Researcher: The target is a prolyl-tRNA synthetase associated domain-containing protein from Dorea, with this sequence: MNVYHGRPEQMSGRSEREQKVYEFLDLLGIDYERADHEAAATIEACKEIDQALGVSMCKNLFLCNRRKTEYYLLLLPGEKPLRTKELSAQIPTTRLSFASGEDMEEYLHVTPGSATVLALLFDTDQKVKLLVDEELLREDYIGCHPCVNTSSLKIQNEDLFGKILKALNRDFIVVHLSGGEADGEKTKIRGER

The starting minibinder is: MIEFEDPDEVAEFLGQQEPGEALQYIKRFVKEFPDNTKLWEKVFKRFPEFKDVLEEILKKYRK

The two are predicted to dock like this:
Amino acid sequence: MNVYHGRPEQMSGRSEREQKVYEFLDLLGIDYERADHEAAATIEACKEIDQALGVSMCKNLFLCNRRKTEYYLLLLPGEKPLRTKELSAQIPTTRLSFASGEDMEEYLHVTPGSATVLALLFDTDQKVKLLVDEELLREDYIGCHPCVNTSSLKIQNEDLFGKILKALNRDFIVVHLSGGEADGEKTKIRGER
Amino acid sequence: MIEFEDPDEVAEFLGQQEPGEALQYIKRFVKEFPDNTKLWEKVFKRFPEFKDVLEEILKKYRK
């Protein structure tokens, strides 16, 4: 798998959203590394991408409160499990849950599977609140998608949380997630009994 | 651990994952919830390409 510096030489065949992400990053003078690939169909493919870039891809989770009046994008380390009770206790709102694909298209302007912090470029009404796990703020680099899951970017932490978010006029809330251990990793599905 | 409100939320969560990671969760859920028909209806609707394979696997775990 090849790693490149900066935007693709050829933009034909790439979505307008992906192209606008590269234009935005270049206007800000952001240095980034890029890998192009098929959508990662296996854990092994995910690991190949991470190894090629030298960064674990950041996990991007789109959430809302129960009343669907507030929407959140949560950033956390890619291998870190989410404990939804723990997250909800840190946000001044009711229980958080995963937002629908329709909500993702409405508020982030991406399809399900392509959620990324860089989609905030398209949230011009600032309907989405950003949550960032504290562990991610200690990484030197952040791995994320350019609004498609067929490319992956490596961006300096200071560039993402400083230059990029500042240019988008975005604050974020720092959350403190424990990451879960084996005993606490069972899944629950409410409303099934 | 992840707590879901209902099976639709599980399908939305899986759709937010990289496909390889989504498959790992699905393999785990086959063992944990083989008899949750609402869950699998939503998963198959979201991921129709997996329906035939998963239905065969689920038969092995269903009672």

Modeller: Every structure and outcome discussed here is a computed prediction, not a measurement.

Researcher: Is a candidate with the binder replacements E12N and F33M predicted to bind less or more avidly than the starting design?

Modeller: Far more avidly, by prediction, so it becomes the parent sequence for further replacements. In the binder's first helix, E12 lies against target S100 and hydrogen-bonds to the G101 backbone. The shorter, neutral N12 bonds to the backbone of target F98 and nestles against F98, A99 and S100. Binder M33, in a loop, keeps target I189 but gives up T187. The closer fit of N12 may help, but neither replacement can be credited alone.

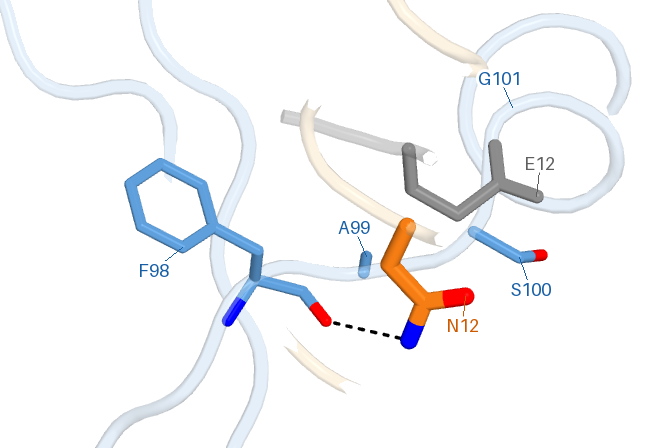
E12N beside target F98, A99, S100 and G101, with the old side chain gray, the new one orange and target residues blue. These views use one predicted model apiece and draw its polar contacts as dashes; the text counts only contacts that most of the models share.

Researcher: Is the binder expected to bind better with R46K?

Modeller: No, predicted binding is about the same, and the parent sequence stays. Arginine and lysine at this third-helix position both form a salt bridge with target E102, so either positive side chain seems to serve.

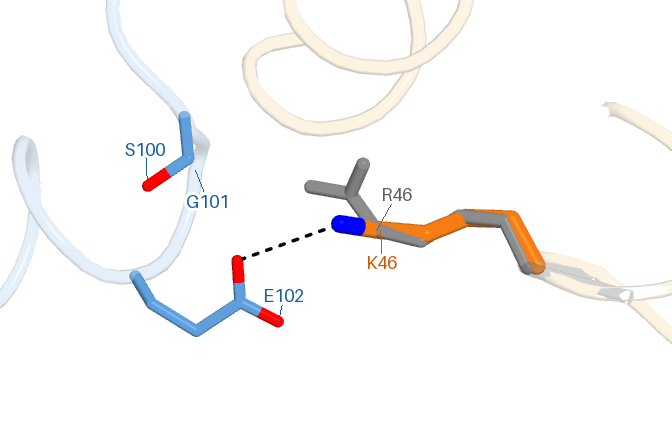
R46K with target S100, G101 and E102.

Researcher: Do E21A and Q24E undermine what the parent sequence already does well?

Modeller: No, the candidate is predicted to keep pace, though it is not adopted. Both second-helix positions only graze the target around A41, before and after, which may be why moving a negative charge between them matters little.

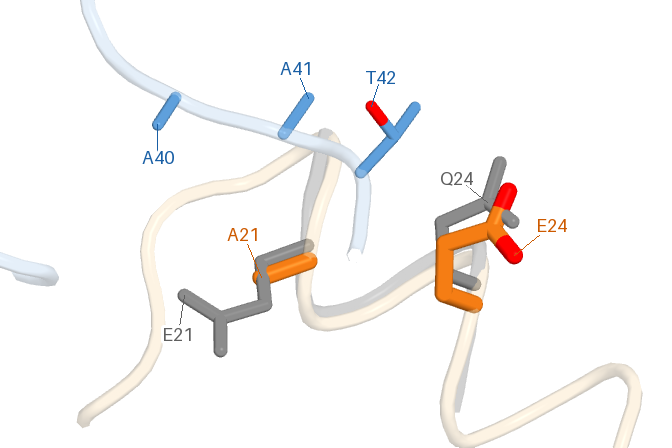
E21A and Q24E with target A40, A41 and T42.

Researcher: Does the candidate with F13Q and Q17G lose predicted affinity?

Modeller: Yes, a great deal in the prediction, and no reliable bound arrangement emerges. In the parent sequence, F13 rests on the hydrophobic target residues L61 and F98, while binder Q17 skims target P112 and G113. A polar glutamine may spoil that hydrophobic contact, and glycine may loosen the loop after the first helix, but their effects cannot be separated.

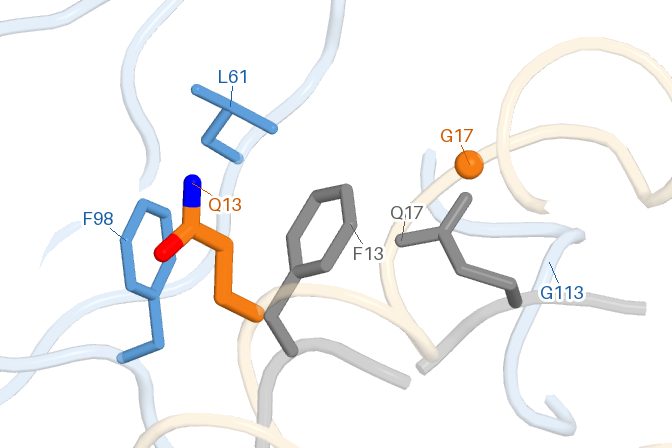
F13Q and Q17G with target L61, F98 and G113.

Researcher: With E3I and R28A, is modelled binding less or more avid than for the parent sequence?

Modeller: Less avid, as modelled. Binder I3 keeps the backbone hydrogen bond to target L82 but cannot make glutamate's salt bridge with target R83. Its neighbour F4 also loses backbone bonds to target K188 and R190, though new contacts appear elsewhere. Binder position 28 is marginal to the interface in both designs, so disruption of the N-terminal loop is the likelier cause, but that is an inference.

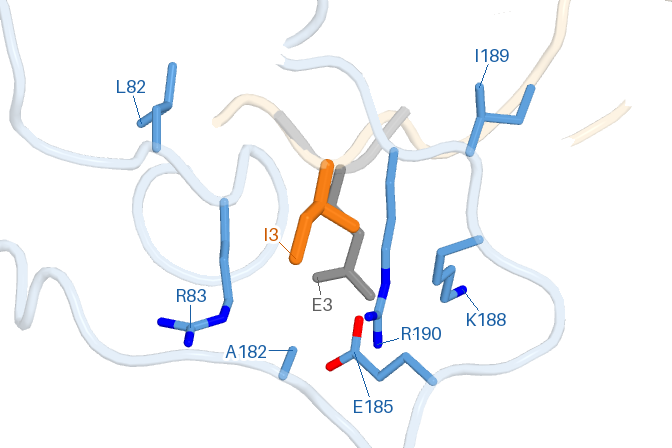
E3I with target L82, R83, K188, I189 and R190.

Researcher: Do E3Q and E32F give better predicted binding?

Modeller: No, it is predicted to be worse. Neutral Q3 loses both the salt bridge to target R83 and the backbone bond to L82. In the binder's second helix, E32 lies against target K186 and hydrogen-bonds to the side chain and backbone of T187. A phenyl ring cannot make those bonds, and F32 merely brushes target R190. Either loss could account for the result.

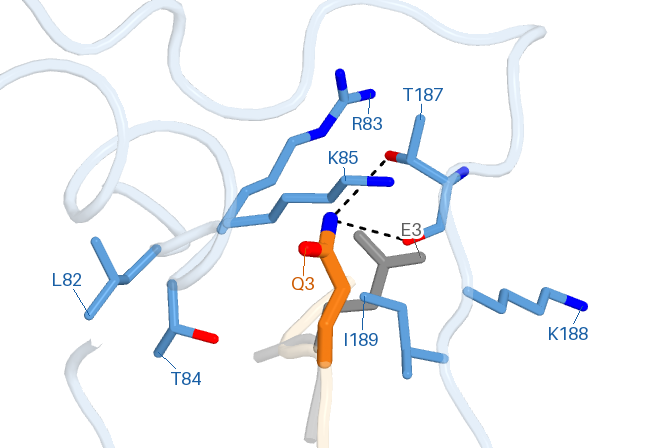
E3Q with target L82, R83, K188 and I189.

Researcher: Does I2V undermine what the parent sequence does well?

Modeller: Yes, the prediction is worse. Binder I2 reaches from the N-terminal loop to the ring of target F98. Valine, a carbon smaller, loses that contact and only skims target L82, T187 and K188. This position appears to need enough hydrophobic reach to meet the ring.

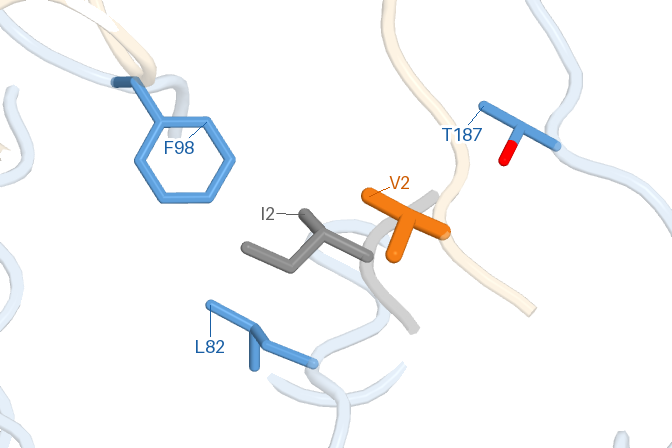
I2V with target L82, F98 and T187.

Researcher: Is the candidate with M1W and E18T expected to lose affinity?

Modeller: Yes, the predicted loss is large. Binder W1 keeps methionine's contacts with target E185 and K186 and adds R83, but loses the backbone bond to L82. In the loop after the first helix, T18 gives up glutamate's contact with target A39 and scarcely reaches G113 and N149. The bulky ring, the shorter uncharged threonine or both could be responsible.

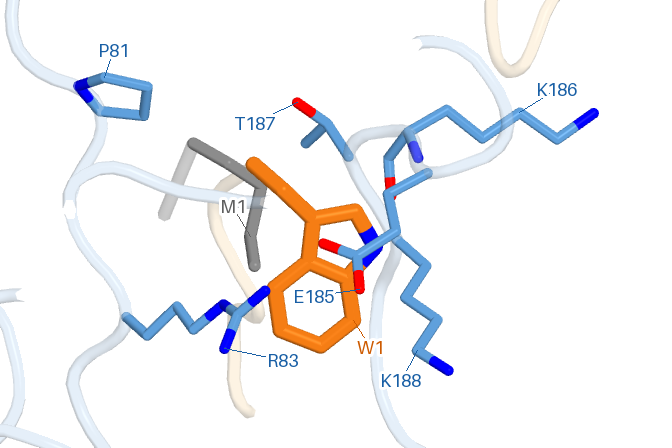
M1W with target R83, E185 and K186, the old binder overlaid on the new pose.

Researcher: Should we expect the N36D candidate to bind less or more avidly?

Modeller: About equally avidly, by prediction, so the parent sequence is unchanged. Asparagine and aspartate are similar in size, and both make only glancing contact with target I189. The added charge probably has little to act on from this loop.

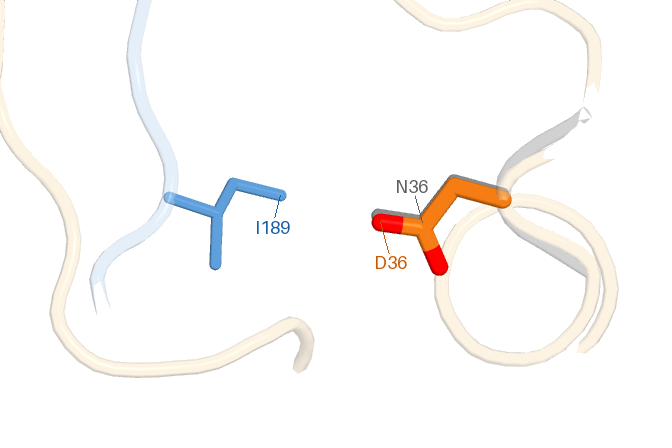
N36D with target I189.

Researcher: Is modelled binding better with N12H and E32D?

Modeller: No, it is modelled as about the same, and neither replacement is kept. Binder H12 reproduces asparagine's hydrogen bond to the target F98 backbone and its fit against F98, A99 and S100. Binder D32 loses the bond to the side chain of target T187 but keeps the one to its backbone, and still lies against K186 and T187. Both seem to preserve most of what their predecessors do.

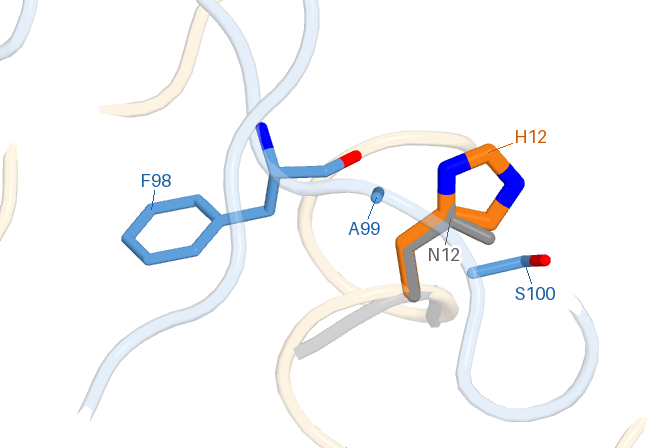
N12H with target F98, A99 and S100.

Researcher: Does M1Q undermine the parent sequence's fit to the target?

Modeller: No, it keeps pace in the predictions, without displacing the parent sequence. Glutamine trades contacts with target E185 and K186 for P81 and retains the backbone hydrogen bond to L82. The binder's first residue apparently need not be methionine.

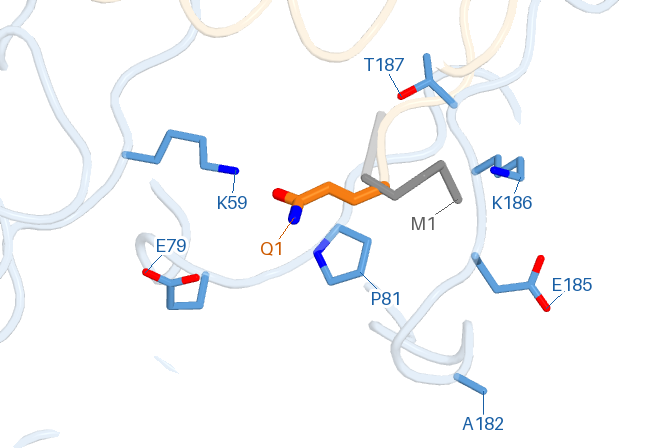
M1Q with target P81, E185 and K186.

Researcher: Does the V10S candidate lose computed affinity?

Modeller: Yes, computed affinity falls. V10, in the binder's first helix, makes a hydrophobic contact with target I189, whereas the small, polar serine finds no lasting partner. The binder shifts, and its F4 loses target T187 and the backbone bonds to K188 and R190. Valine may therefore help hold this stretch of target alongside the binder's N-terminal loop.

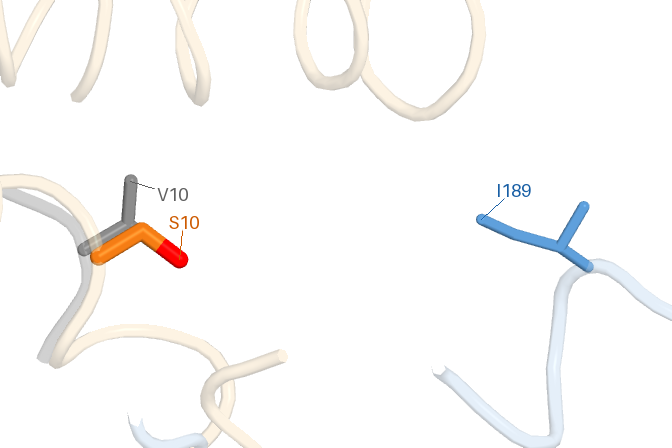
V10S with target I189.

Researcher: Is the E18Q candidate predicted to bind less or more avidly than the parent sequence?

Modeller: Less avidly, according to the prediction. Binder E18 rests against target A39, while Q18 hydrogen-bonds to the backbone of target A40 and touches G113. Those contacts do not explain the decline. Since the side chains are nearly the same shape, the lost negative charge may matter.

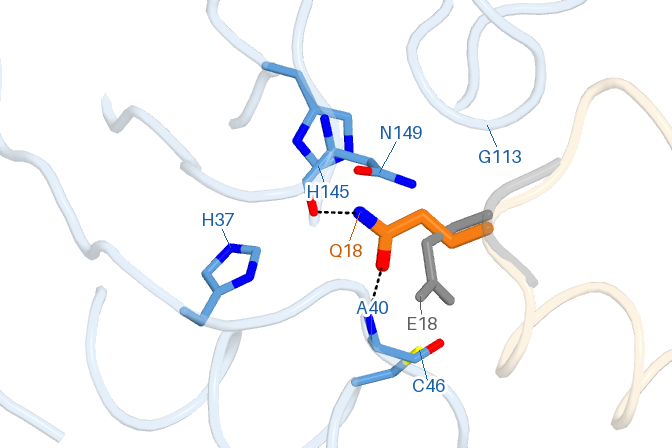
E18Q with target A40, C46, G113 and H145, the old binder overlaid on the new pose.

Researcher: Is the binder predicted to bind better with I2M?

Modeller: Yes, predicted binding improves, and this candidate becomes the parent sequence. M2 keeps the contact with target F98 and adds a backbone hydrogen bond to K188. Binder M1 and E3 release their backbone bonds to target L82, and M1 bonds to target E185. Farther away, binder E18 gains contact with target C46 and a hydrogen bond to H145. Long, unbranched methionine may reach F98 while leaving the backbone freer to pair with K188.

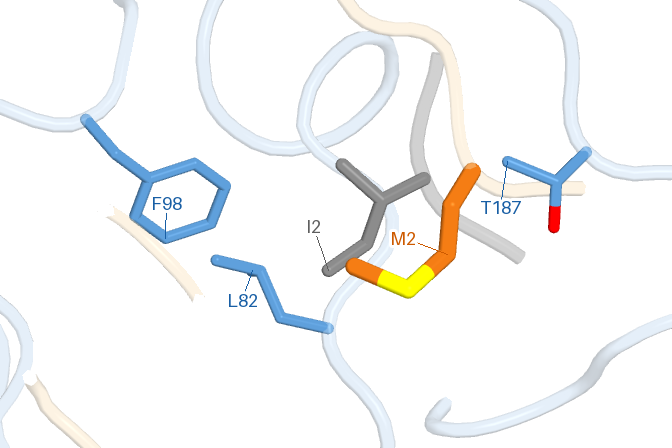
I2M with target L82, F98 and T187, the old binder overlaid on the new pose.

Researcher: Does N36F undermine what this parent sequence does well?

Modeller: Yes, it is predicted to. Binder N36 lightly brushes target I189 and E192, and phenylalanine makes no consistent contact at all. So small a change in contacts hardly explains the result, though a large hydrophobic ring without a partner might disturb the binder's loop.

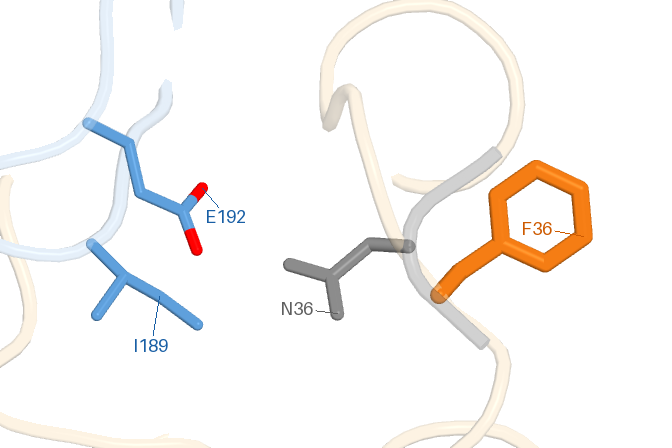
N36F with target I189 and E192.

Researcher: Does Q16R cost the binder predicted affinity?

Modeller: Yes, predicted affinity drops sharply, and the binder can no longer be placed with confidence. From the first helix, Q16 hydrogen-bonds to the backbones of target F62 and A99 while fitting against F62 and M104. Its neutral amide can both donate and accept hydrogen bonds. Arginine is longer, charged and only a donor, so it probably cannot satisfy the same site.

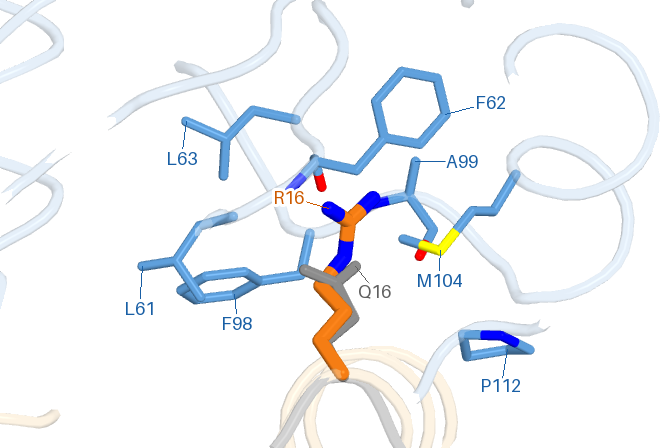
Q16R with target F62, A99 and M104, the variant overlaid on the earlier design's pose.

Researcher: With F4V, is binding expected to be less or more avid?

Modeller: Less avid, by prediction. Binder F4 lies against target F98 and T187, and its backbone pairs with K188 and R190. Valine holds no stable contact, the binder shifts, and M2 loses its backbone bond to target K188. The large ring seems to anchor the loop so that these bonds can form.

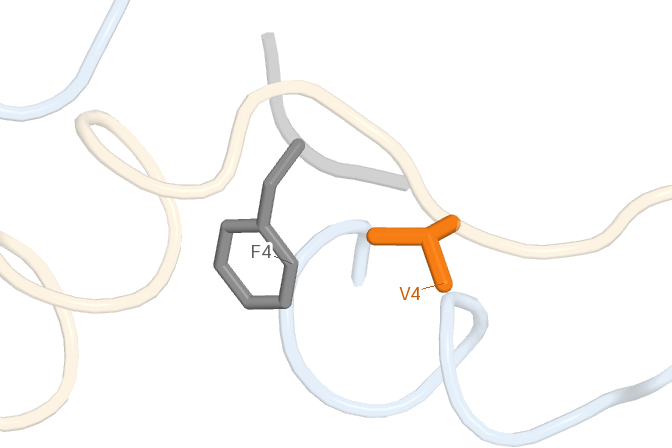
F4V, the old binder overlaid on the new pose, with no target residue near enough to be drawn.

Researcher: Which design is best overall?

Modeller: The one carrying I2M, E12N and F33M, which has a confidently modelled interface and is predicted to be far better than the start: MMEFEDPDEVANFLGQQEPGEALQYIKRFVKEMPDNTKLWEKVFKRFPEFKDVLEEILKKYRK

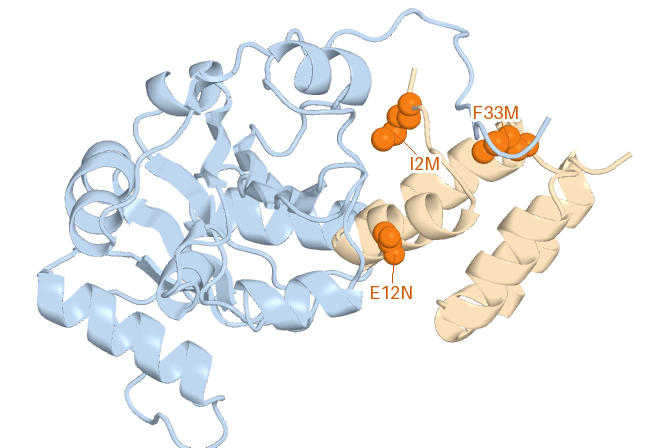
The final complex, with the target pale blue, the binder pale orange and side chains that differ from the start as orange spheres.

Researcher: What does this target want from a binder?

Modeller: The predictions favor hydrophobic side chains around target F98 and I189: methionine at binder position 2, phenylalanine at 4, valine at 10 and probably phenylalanine at 13. These appear to support backbone pairing between the binder's N-terminal loop and target K188 and R190. They also favor polar side chains that bond to the target backbone: glutamine at 16 for F62 and A99 and, judging from paired replacements, asparagine or histidine at 12 for F98 and an acidic residue at 32 for T187. Glutamate is preferred at binder position 18, near target H145, and probably at 3, which forms a salt bridge with target R190 in the final design.

Binder positions 1, 21, 24, 36 and 46 tolerate some modest replacements. The predictions argue against shrinking positions 2 or 4 to valine, or placing serine at 10, arginine at 16 or phenylalanine at 36. Glutamine at 13 with glycine at 17, and tryptophan at 1 with threonine at 18, are strongly disfavored as pairs.